The target is a VapC ribonuclease from Actinomycetes, and the binder is an antibody Fv with a heavy chain (HC) and a light chain (LC). The site spans two target helices and neighboring loops.

Target sequence: MRLHDVNVLIYAHRPESQGHEAYRQLIADDISSEQSYAVSDVVINGFLRIATDRRIYRTPTPLSLALAFAEQMRHQPTAVTVAPGPRHWSIVTRLCHEIGATGRDFPDVFLAALAIEHGCEFVTADKGFKRFRGLKVAEV

Starting design: VH: QVQLQQSGAELARPGASVKLSCKASGYTFTELSIQWLKQRPGQGLEWIGAINPKDGTTKFTQKFKDKATLTADKSSTTAYMQLSSLASEDSAVYYCARRPKRKGYIDYWGQGTTLTVSS VL: QAVVTQESALTTSPGETVTLTCRSSTGIGENLHVINWVQEKPDHLFTGLIGGTSNRFPGVPARFSGSLIGDKAALIITGAQTEDEAIYFCALIQAYSAVFGGGTKLTVL

The predicted pose of the binder on its target:
Amino acid sequence: MRLHDVNVLIYAHRPESQGHEAYRQLIADDISSEQSYAVSDVVINGFLRIATDRRIYRTPTPLSLALAFAEQMRHQPTAVTVAPGPRHWSIVTRLCHEIGATGRDFPDVFLAALAIEHGCEFVTADKGFKRFRGLKVAEV
Amino acid sequence: QVQLQQSGAELARPGASVKLSCKASGYTFTELSIQWLKQRPGQGLEWIGAINPKDGTTKFTQKFKDKATLTADKSSTTAYMQLSSLASEDSAVYYCARRPKRKGYIDYWGQGTTLTVSS
Amino acid sequence: QAVVTQESALTTSPGETVTLTCRSSTGIGENLHVINWVQEKPDHLFTGLIGGTSNRFPGVPARFSGSLIGDKAALIITGAQTEDEAIYFCALIQAYSAVFGGGTKLTVL
């Protein structure tokens, strides 16, 4: 079961993104697949924030289109909502010690631990996620 | 060479049941889903349901959930669809087709089985 | 439930480029839809042509291509041949369903 990072959703959504067609096809295949995929509210919130941010984009995604994309990700028959469970904090703690986590590492540690807890393969454009022991990082 | 070989034409009476078969060859049967479709003149193609041959899991559109039963036999690499409580609207050509579980591709089709329901 | 709409009929000549279109009541271009194109020849002979909107299946002639154009999916036949006379179905693929258009009858004269 795959969990997609914010950057993957952004690149699948924004046509000007480097590698857009590959990311678009990957997301389209996963949400139309007969296999389950994971959805995290933290990732969806991050997508909405970035896609609509005029400090990032000269022409930000209109709110109605950003919400439509998010809704398409959240409301497929094969979508499985994932959230921190009983083991999440212990996995966070382990990863923090192993990498010497500071400041800006913590959002990444949170997502890595979420993927590990739920047995997800993590789909991201950020190669820095390969540093997390026990995390399965998908090739893109 | 991928093939989906379907059973021959069926003639049935209203209220009866019929079991259609779809013999798969040329690929690993348990790796792809089998889809079932209905074609009536003027009604186009309708998706009935799908079966995962590995574990027998099935899904149906609401219209067909009480009409159709899907099964698969791994040893004979054959999928089956049973249609129950037959009525005149069940007269159609029925297809099996395969679909990769991780792709939205319906790539290979059977030749179809004609079912005629007549009083 | 989505409604998929296609042209009912198109006529072309050998060697010409023809474009078949497909649209959905739920939109195609802004949503992450997966489109298949399927050819039906006489005696219910169905052959898959395009999956994943633009991916030609093995053995399908290079003259067939698929793309998105605005809010529509398109099947493009570049240099149509007489054997391309058939009915062409567009299918919107979903996790546990597929929604087919009514089909386009292509005549090659």

All structures and changes in binding here come from computation, and none has been checked by experiment. Numbering is sequential along each chain. Residues marked HC or LC are the antibody's, and unmarked ones are the target's. Each candidate is made from, and compared with, the current lead, initially the starting design.

How does HC Lys103His/LC Tyr96Lys fare?

Prediction: It scores far below the current lead. In CDR-H3, HC Lys103 forms a salt bridge with Asp29, while in CDR-L3, LC Tyr96 hydrogen-bonds to the Glu34 backbone and rests against Glu34, Pro77 and Thr78. The candidate has no reliable docked structure. A mostly neutral histidine and a charge beside Pro77 are both plausible causes.

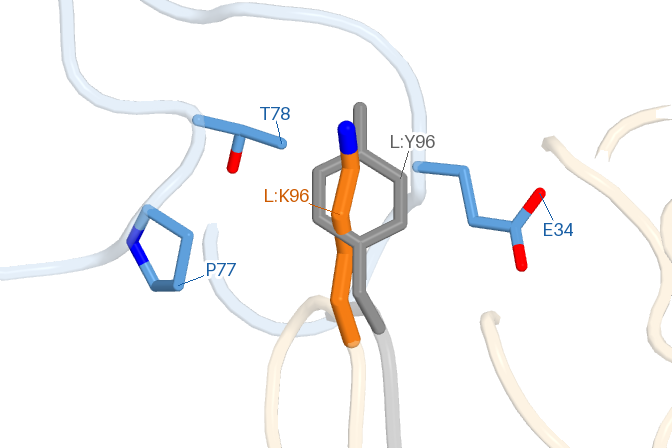
LC Tyr96Lys beside Glu34, Pro77 and Thr78, with the old side chain gray, the new one orange and target residues blue. The close-ups each come from a single predicted structure, whose polar contacts are dashed; the text follows the consensus of the predictions, so the two can differ.

What does HC Gly104Ser/LC Ala95Pro do?

Prediction: Binding is expected to stay about the same. Where the CDR-H3 glycine only grazes the target, serine hydrogen-bonds to the Asp29 and Ser33 backbones. The CDR-L3 proline keeps alanine's contact with Pro77 and adds Ser32. However, LC Tyr96 loses its hydrogen bond, so gains and losses may cancel.

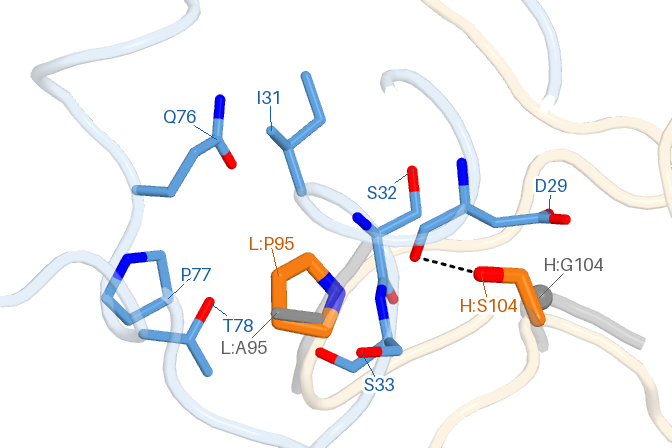
HC Gly104Ser/LC Ala95Pro near Asp29, Ser32, Ser33 and Pro77.

What follows from HC Lys101Val, in CDR-H3?

Prediction: The candidate scores level with the current lead. HC Lys101 bonds to Ser33 and Glu34 through its backbone, which valine can also do. Added packing against Glu34 and Gln35 brings no net benefit.

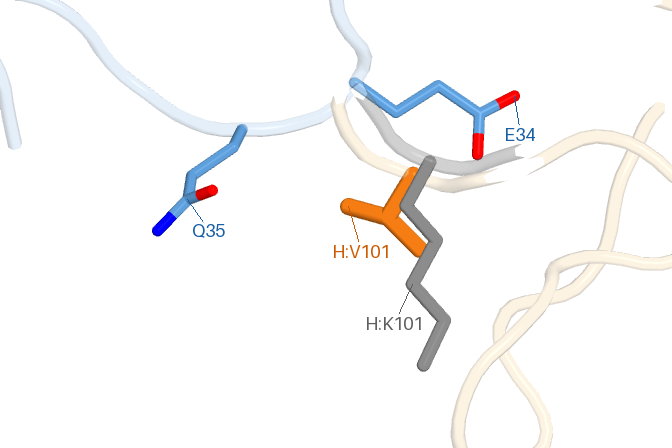
HC Lys101Val next to Glu34 and Gln35.

How does LC Leu32Gln, in CDR-L1, compare?

Prediction: This mutation is predicted to weaken binding. Leucine nestles among Ile27, Ala28, Ile31, Phe69 and Gln72, and its backbone hydrogen-bonds to Gln72. Glutamine loses that bond and both isoleucine contacts, suggesting that a polar amide suits this largely hydrophobic patch poorly.

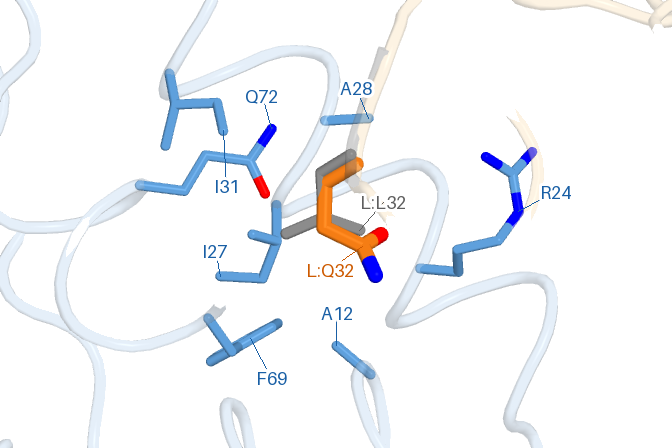
LC Leu32Gln among Ile27, Ala28, Ile31, Phe69 and Gln72.

What about LC Asn55Val, in CDR-L2?

Prediction: It scores about the same as the current lead. Asparagine and valine both merely brush Gln25, so little appears to be at stake in this exchange.

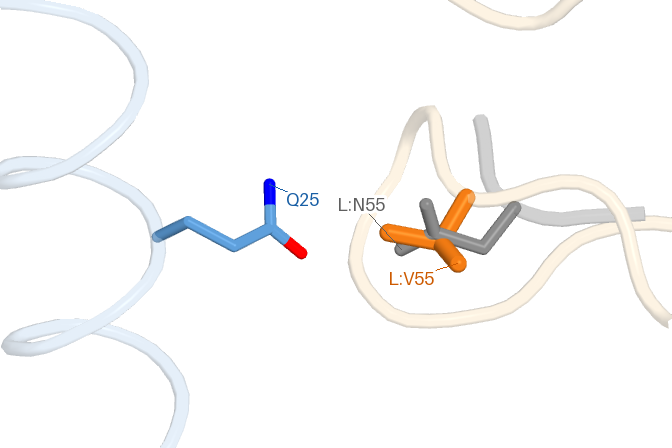
LC Asn55Val near Gln25.

Where does LC Ala95Ile place?

Prediction: It scores far below the current lead. Alanine sits against Pro77, whereas isoleucine yields no dependable model of the complex. Since compact proline is tolerated in a paired candidate, the bulkier, branched side chain probably lacks room.

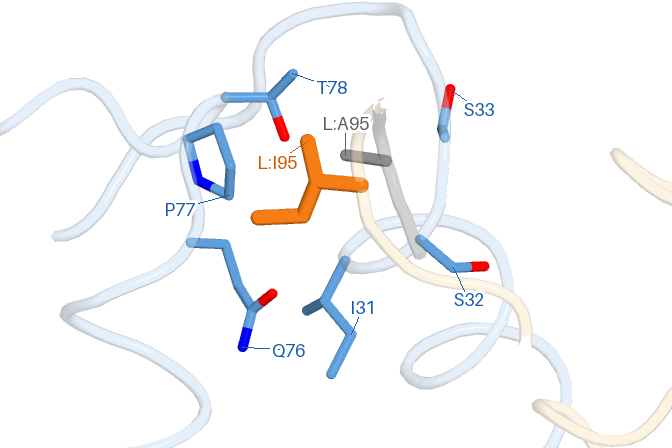
LC Ala95Ile, overlaid on the earlier pose, near Ser32, Pro77 and Thr78.

What is the effect of LC Val34Tyr, in CDR-L1?

Prediction: Binding is predicted to weaken greatly. Valine lies against Ala28 and Ser32, and with tyrosine no convincing binding position emerges. A large ring may not fit so close to the helix.

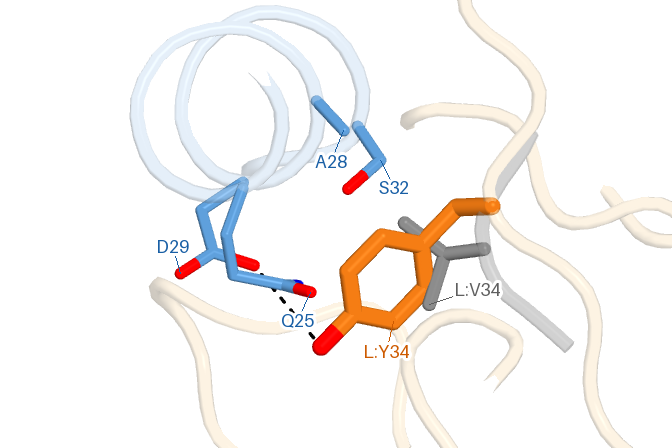
LC Val34Tyr facing Gln25, Ala28, Asp29 and Ser32.

How does HC Ser33Pro/LC Asn31Phe perform?

Prediction: The pair scores far below the current lead and has no trustworthy pose. In CDR-H1, HC Ser33 hydrogen-bonds to Glu34, which proline cannot do. In CDR-L1, LC Asn31 lightly touches Arg24 and Gln72, where phenylalanine adds bulk. Either mutation could be responsible.

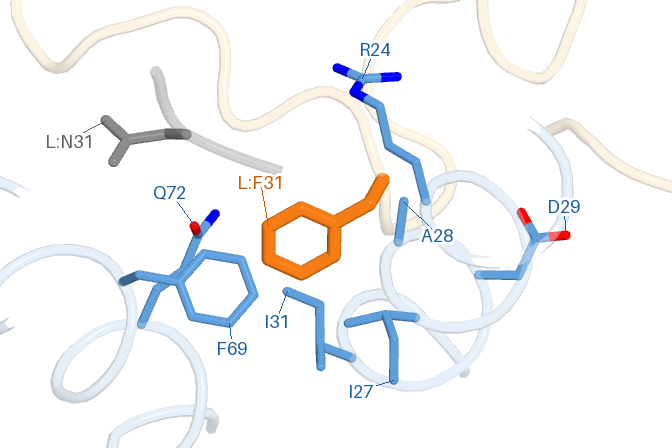
LC Asn31Phe, overlaid on the earlier pose, near Arg24 and Gln72.

What happens with HC Gln35Glu, in CDR-H1?

Prediction: A large weakening of binding is expected. HC Gln35 hydrogen-bonds to Glu34, and the candidate cannot be placed with confidence. Glutamate has nearly the same shape, but replaces a hydrogen-bond donor with a negative charge that likely repels Glu34.

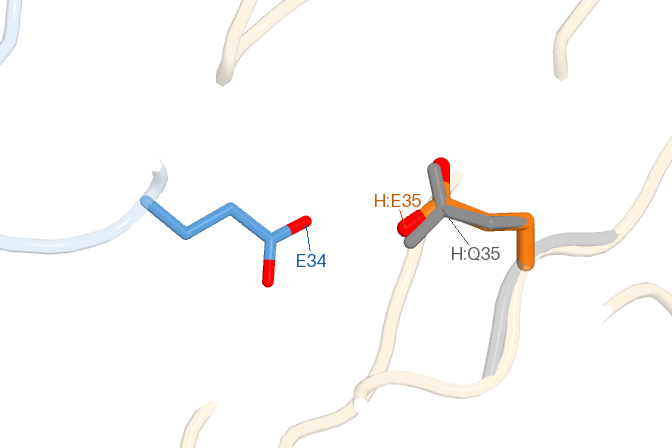
HC Gln35Glu, overlaid on the earlier pose, beside Glu34.

How does HC Arg99Leu, in CDR-H3, score?

Prediction: It falls far below the current lead. Arginine hydrogen-bonds to the Ser32 backbone and lies along Glu34. Leucine offers neither a side-chain donor nor a positive charge, which may explain why its docking is uncertain.

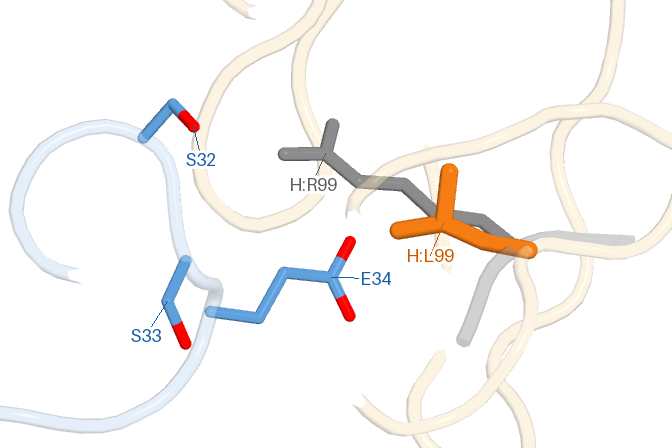
HC Arg99Leu, overlaid on the earlier pose, by Ser32, Ser33 and Glu34.

What does LC Leu32Pro do?

Prediction: It is predicted to weaken binding sharply, and no reliable complex results. Proline lacks leucine's reach into the patch around Ile31 and Phe69, and it may also distort CDR-L1. Like glutamine, it points to the value of a sizable hydrophobic side chain here.

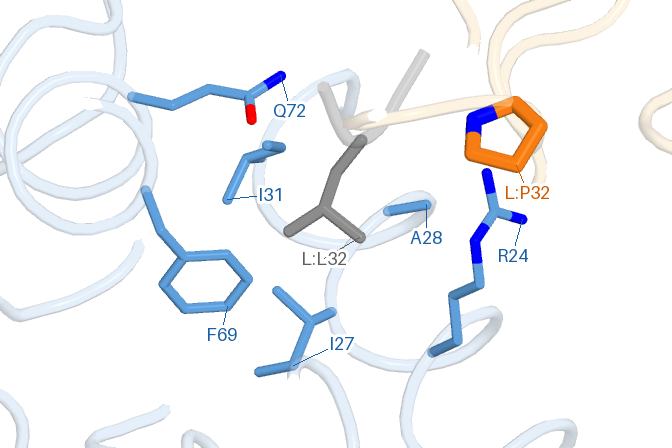
LC Leu32Pro, overlaid on the earlier pose, near Ile27, Ile31, Phe69 and Gln72.

What follows from HC Tyr105Arg, in CDR-H3?

Prediction: This mutation is predicted to strengthen binding, and the candidate becomes the current lead. Tyrosine makes no lasting target contact, but arginine forms a salt bridge with Asp29, while HC Lys103 shifts from bridging that residue to packing against it. LC Ser54 and LC Asn55 also gain hydrogen bonds to Glu21 and Gln25, respectively. A long, positive side chain appears to suit this acidic spot.

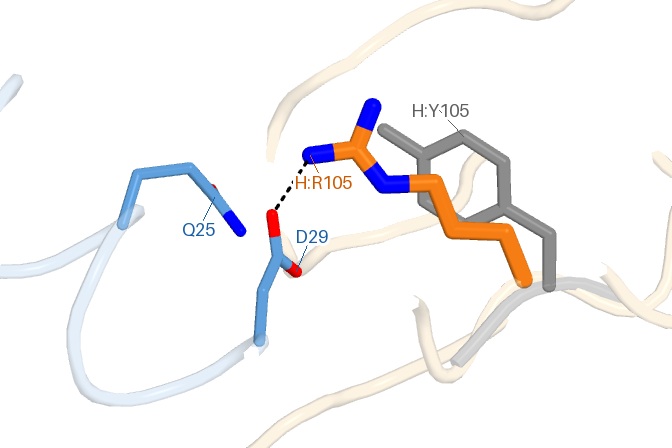
HC Tyr105Arg near Gln25 and Asp29.

How does LC Ile93Thr, in CDR-L3, compare?

Prediction: It scores far below the current lead. Both residues only skim Ser32, so target contacts do not explain the drop. Isoleucine may help support the antibody's own loops.

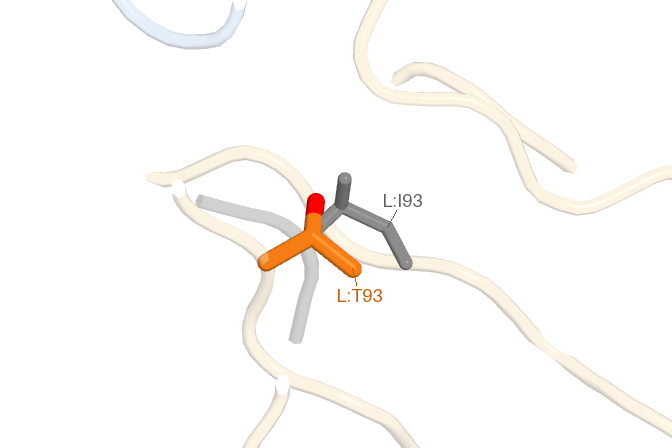
LC Ile93Thr, with no target residue close enough to be drawn.

What about LC Gly52Tyr/Ala95Leu?

Prediction: Binding is expected to weaken greatly, with no credible pose. The CDR-L2 glycine just reaches Arg24 and Gln25, and LC Ala95 rests on Pro77 and Thr78. Both mutations add bulk. Crowding by leucine would match the isoleucine result, but tyrosine may contribute too.

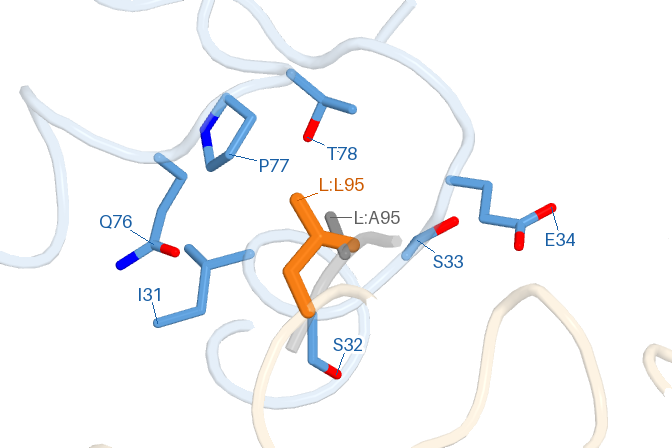
LC Ala95Leu near Ser32, Pro77 and Thr78.

Where does HC Gly104Pro place?

Prediction: It scores above the current lead and replaces it, keeping HC Arg105. Proline packs against Asp29 and Ser32, which glycine hardly touches. HC Lys101 gains a backbone hydrogen bond to Gln35, although some contacts elsewhere lapse, including the bond to Glu21. The earlier serine candidate also adds contacts here without a gain, so proline's stiffening of CDR-H3 may matter.

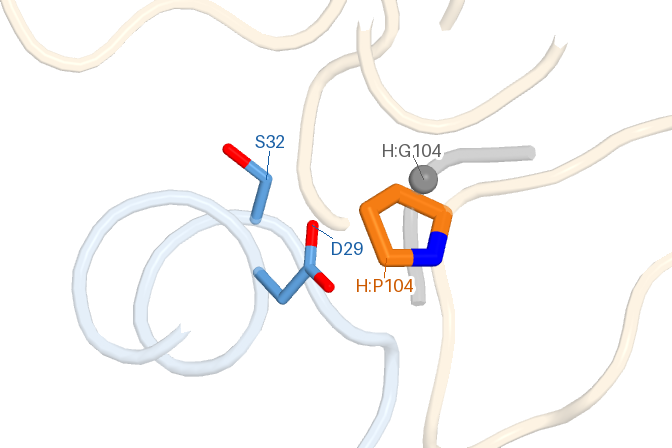
HC Gly104Pro against Asp29 and Ser32.

What does HC Lys101Val do in this background?

Prediction: It now scores far below the current lead. The lysine's backbone bonds to the backbones of Glu34 and Gln35, but the valine candidate has no dependable pose. The contacts do not show why a previously neutral mutation becomes costly. Perhaps a loop carrying HC Pro104 and HC Arg105 is less able to accommodate a branched residue.

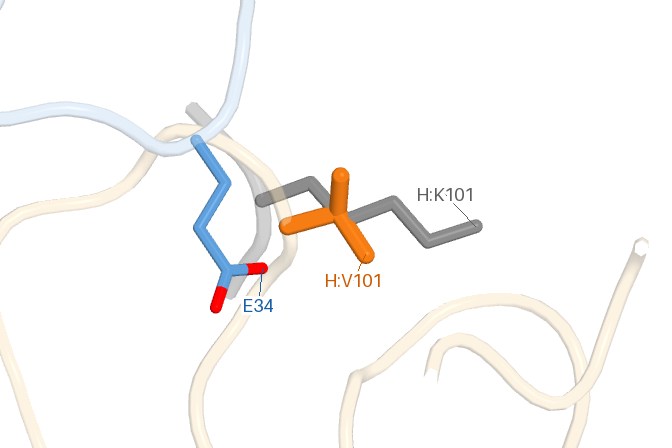
HC Lys101Val, overlaid on the earlier pose, beside Glu34.

How does LC Gly29Val/Tyr96Leu fare?

Prediction: The pair is predicted to strengthen binding and becomes the current lead. In CDR-L1, valine brushes Arg24, where glycine has no steady contact. LC Leu96 keeps the packing on Pro77 but gives up tyrosine's contacts with Glu34 and Thr78. Meanwhile, LC Asn31 gains a hydrogen bond to Gln72, and LC Leu32 trades Ile27 and Gln72 for Arg24. CDR-L1 seems to settle differently, but neither mutation can be credited alone.

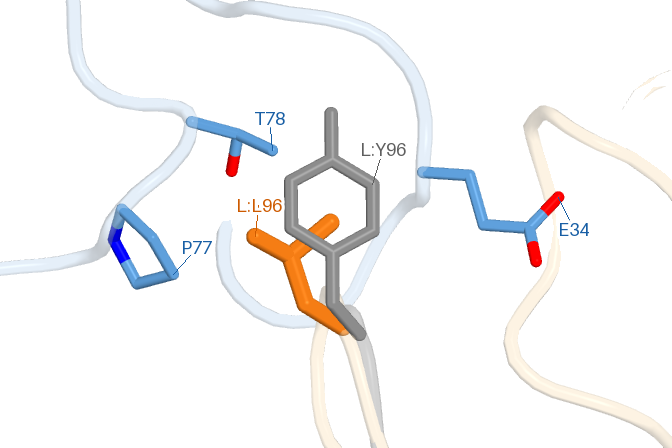
LC Tyr96Leu beside Glu34, Pro77 and Thr78.

This candidate is the best overall. It carries HC Gly104Pro/Tyr105Arg and LC Gly29Val/Tyr96Leu, scores far above the starting design, and has a confidently modelled interface.

Final design: VH: QVQLQQSGAELARPGASVKLSCKASGYTFTELSIQWLKQRPGQGLEWIGAINPKDGTTKFTQKFKDKATLTADKSSTTAYMQLSSLASEDSAVYYCARRPKRKPRIDYWGQGTTLTVSS VL: QAVVTQESALTTSPGETVTLTCRSSTGIVENLHVINWVQEKPDHLFTGLIGGTSNRFPGVPARFSGSLIGDKAALIITGAQTEDEAIYFCALIQALSAVFGGGTKLTVL

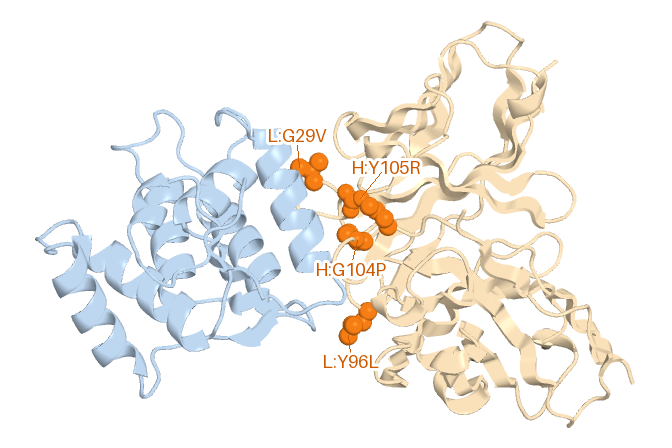
The whole final complex, with the target pale blue, the binder pale orange and side chains that differ from the start as orange spheres.

The predictions favor hydrogen-bond donors and positive charges around the target's acidic residues. In the final model, Glu34 accepts hydrogen bonds from HC Ser33 and HC Gln35 and forms salt bridges with HC Lys59 and HC Arg99. Asp29 pairs with both HC Lys103 and HC Arg105, while HC Arg102 reaches Glu121, despite lying near the like-charged Arg2. Proline suits HC position 104, and lysine is the safer choice at HC position 101, whose backbone bonds to the loop from Ser33 to Gln35.

On the light chain, they favor hydrophobic side chains of fitting size: LC Leu32 against Ala28, Ile31 and Phe69, modest LC Val34 against Ala28, and a compact residue at LC position 95. LC Leu96 serves beside Pro77, at least when paired with LC Val29, and LC Ile93 is worth keeping despite its minimal target contact. The changes to avoid are a negative charge or lost donor near Glu34, glutamine or proline at LC position 32, and extra bulk at LC positions 34 and 95.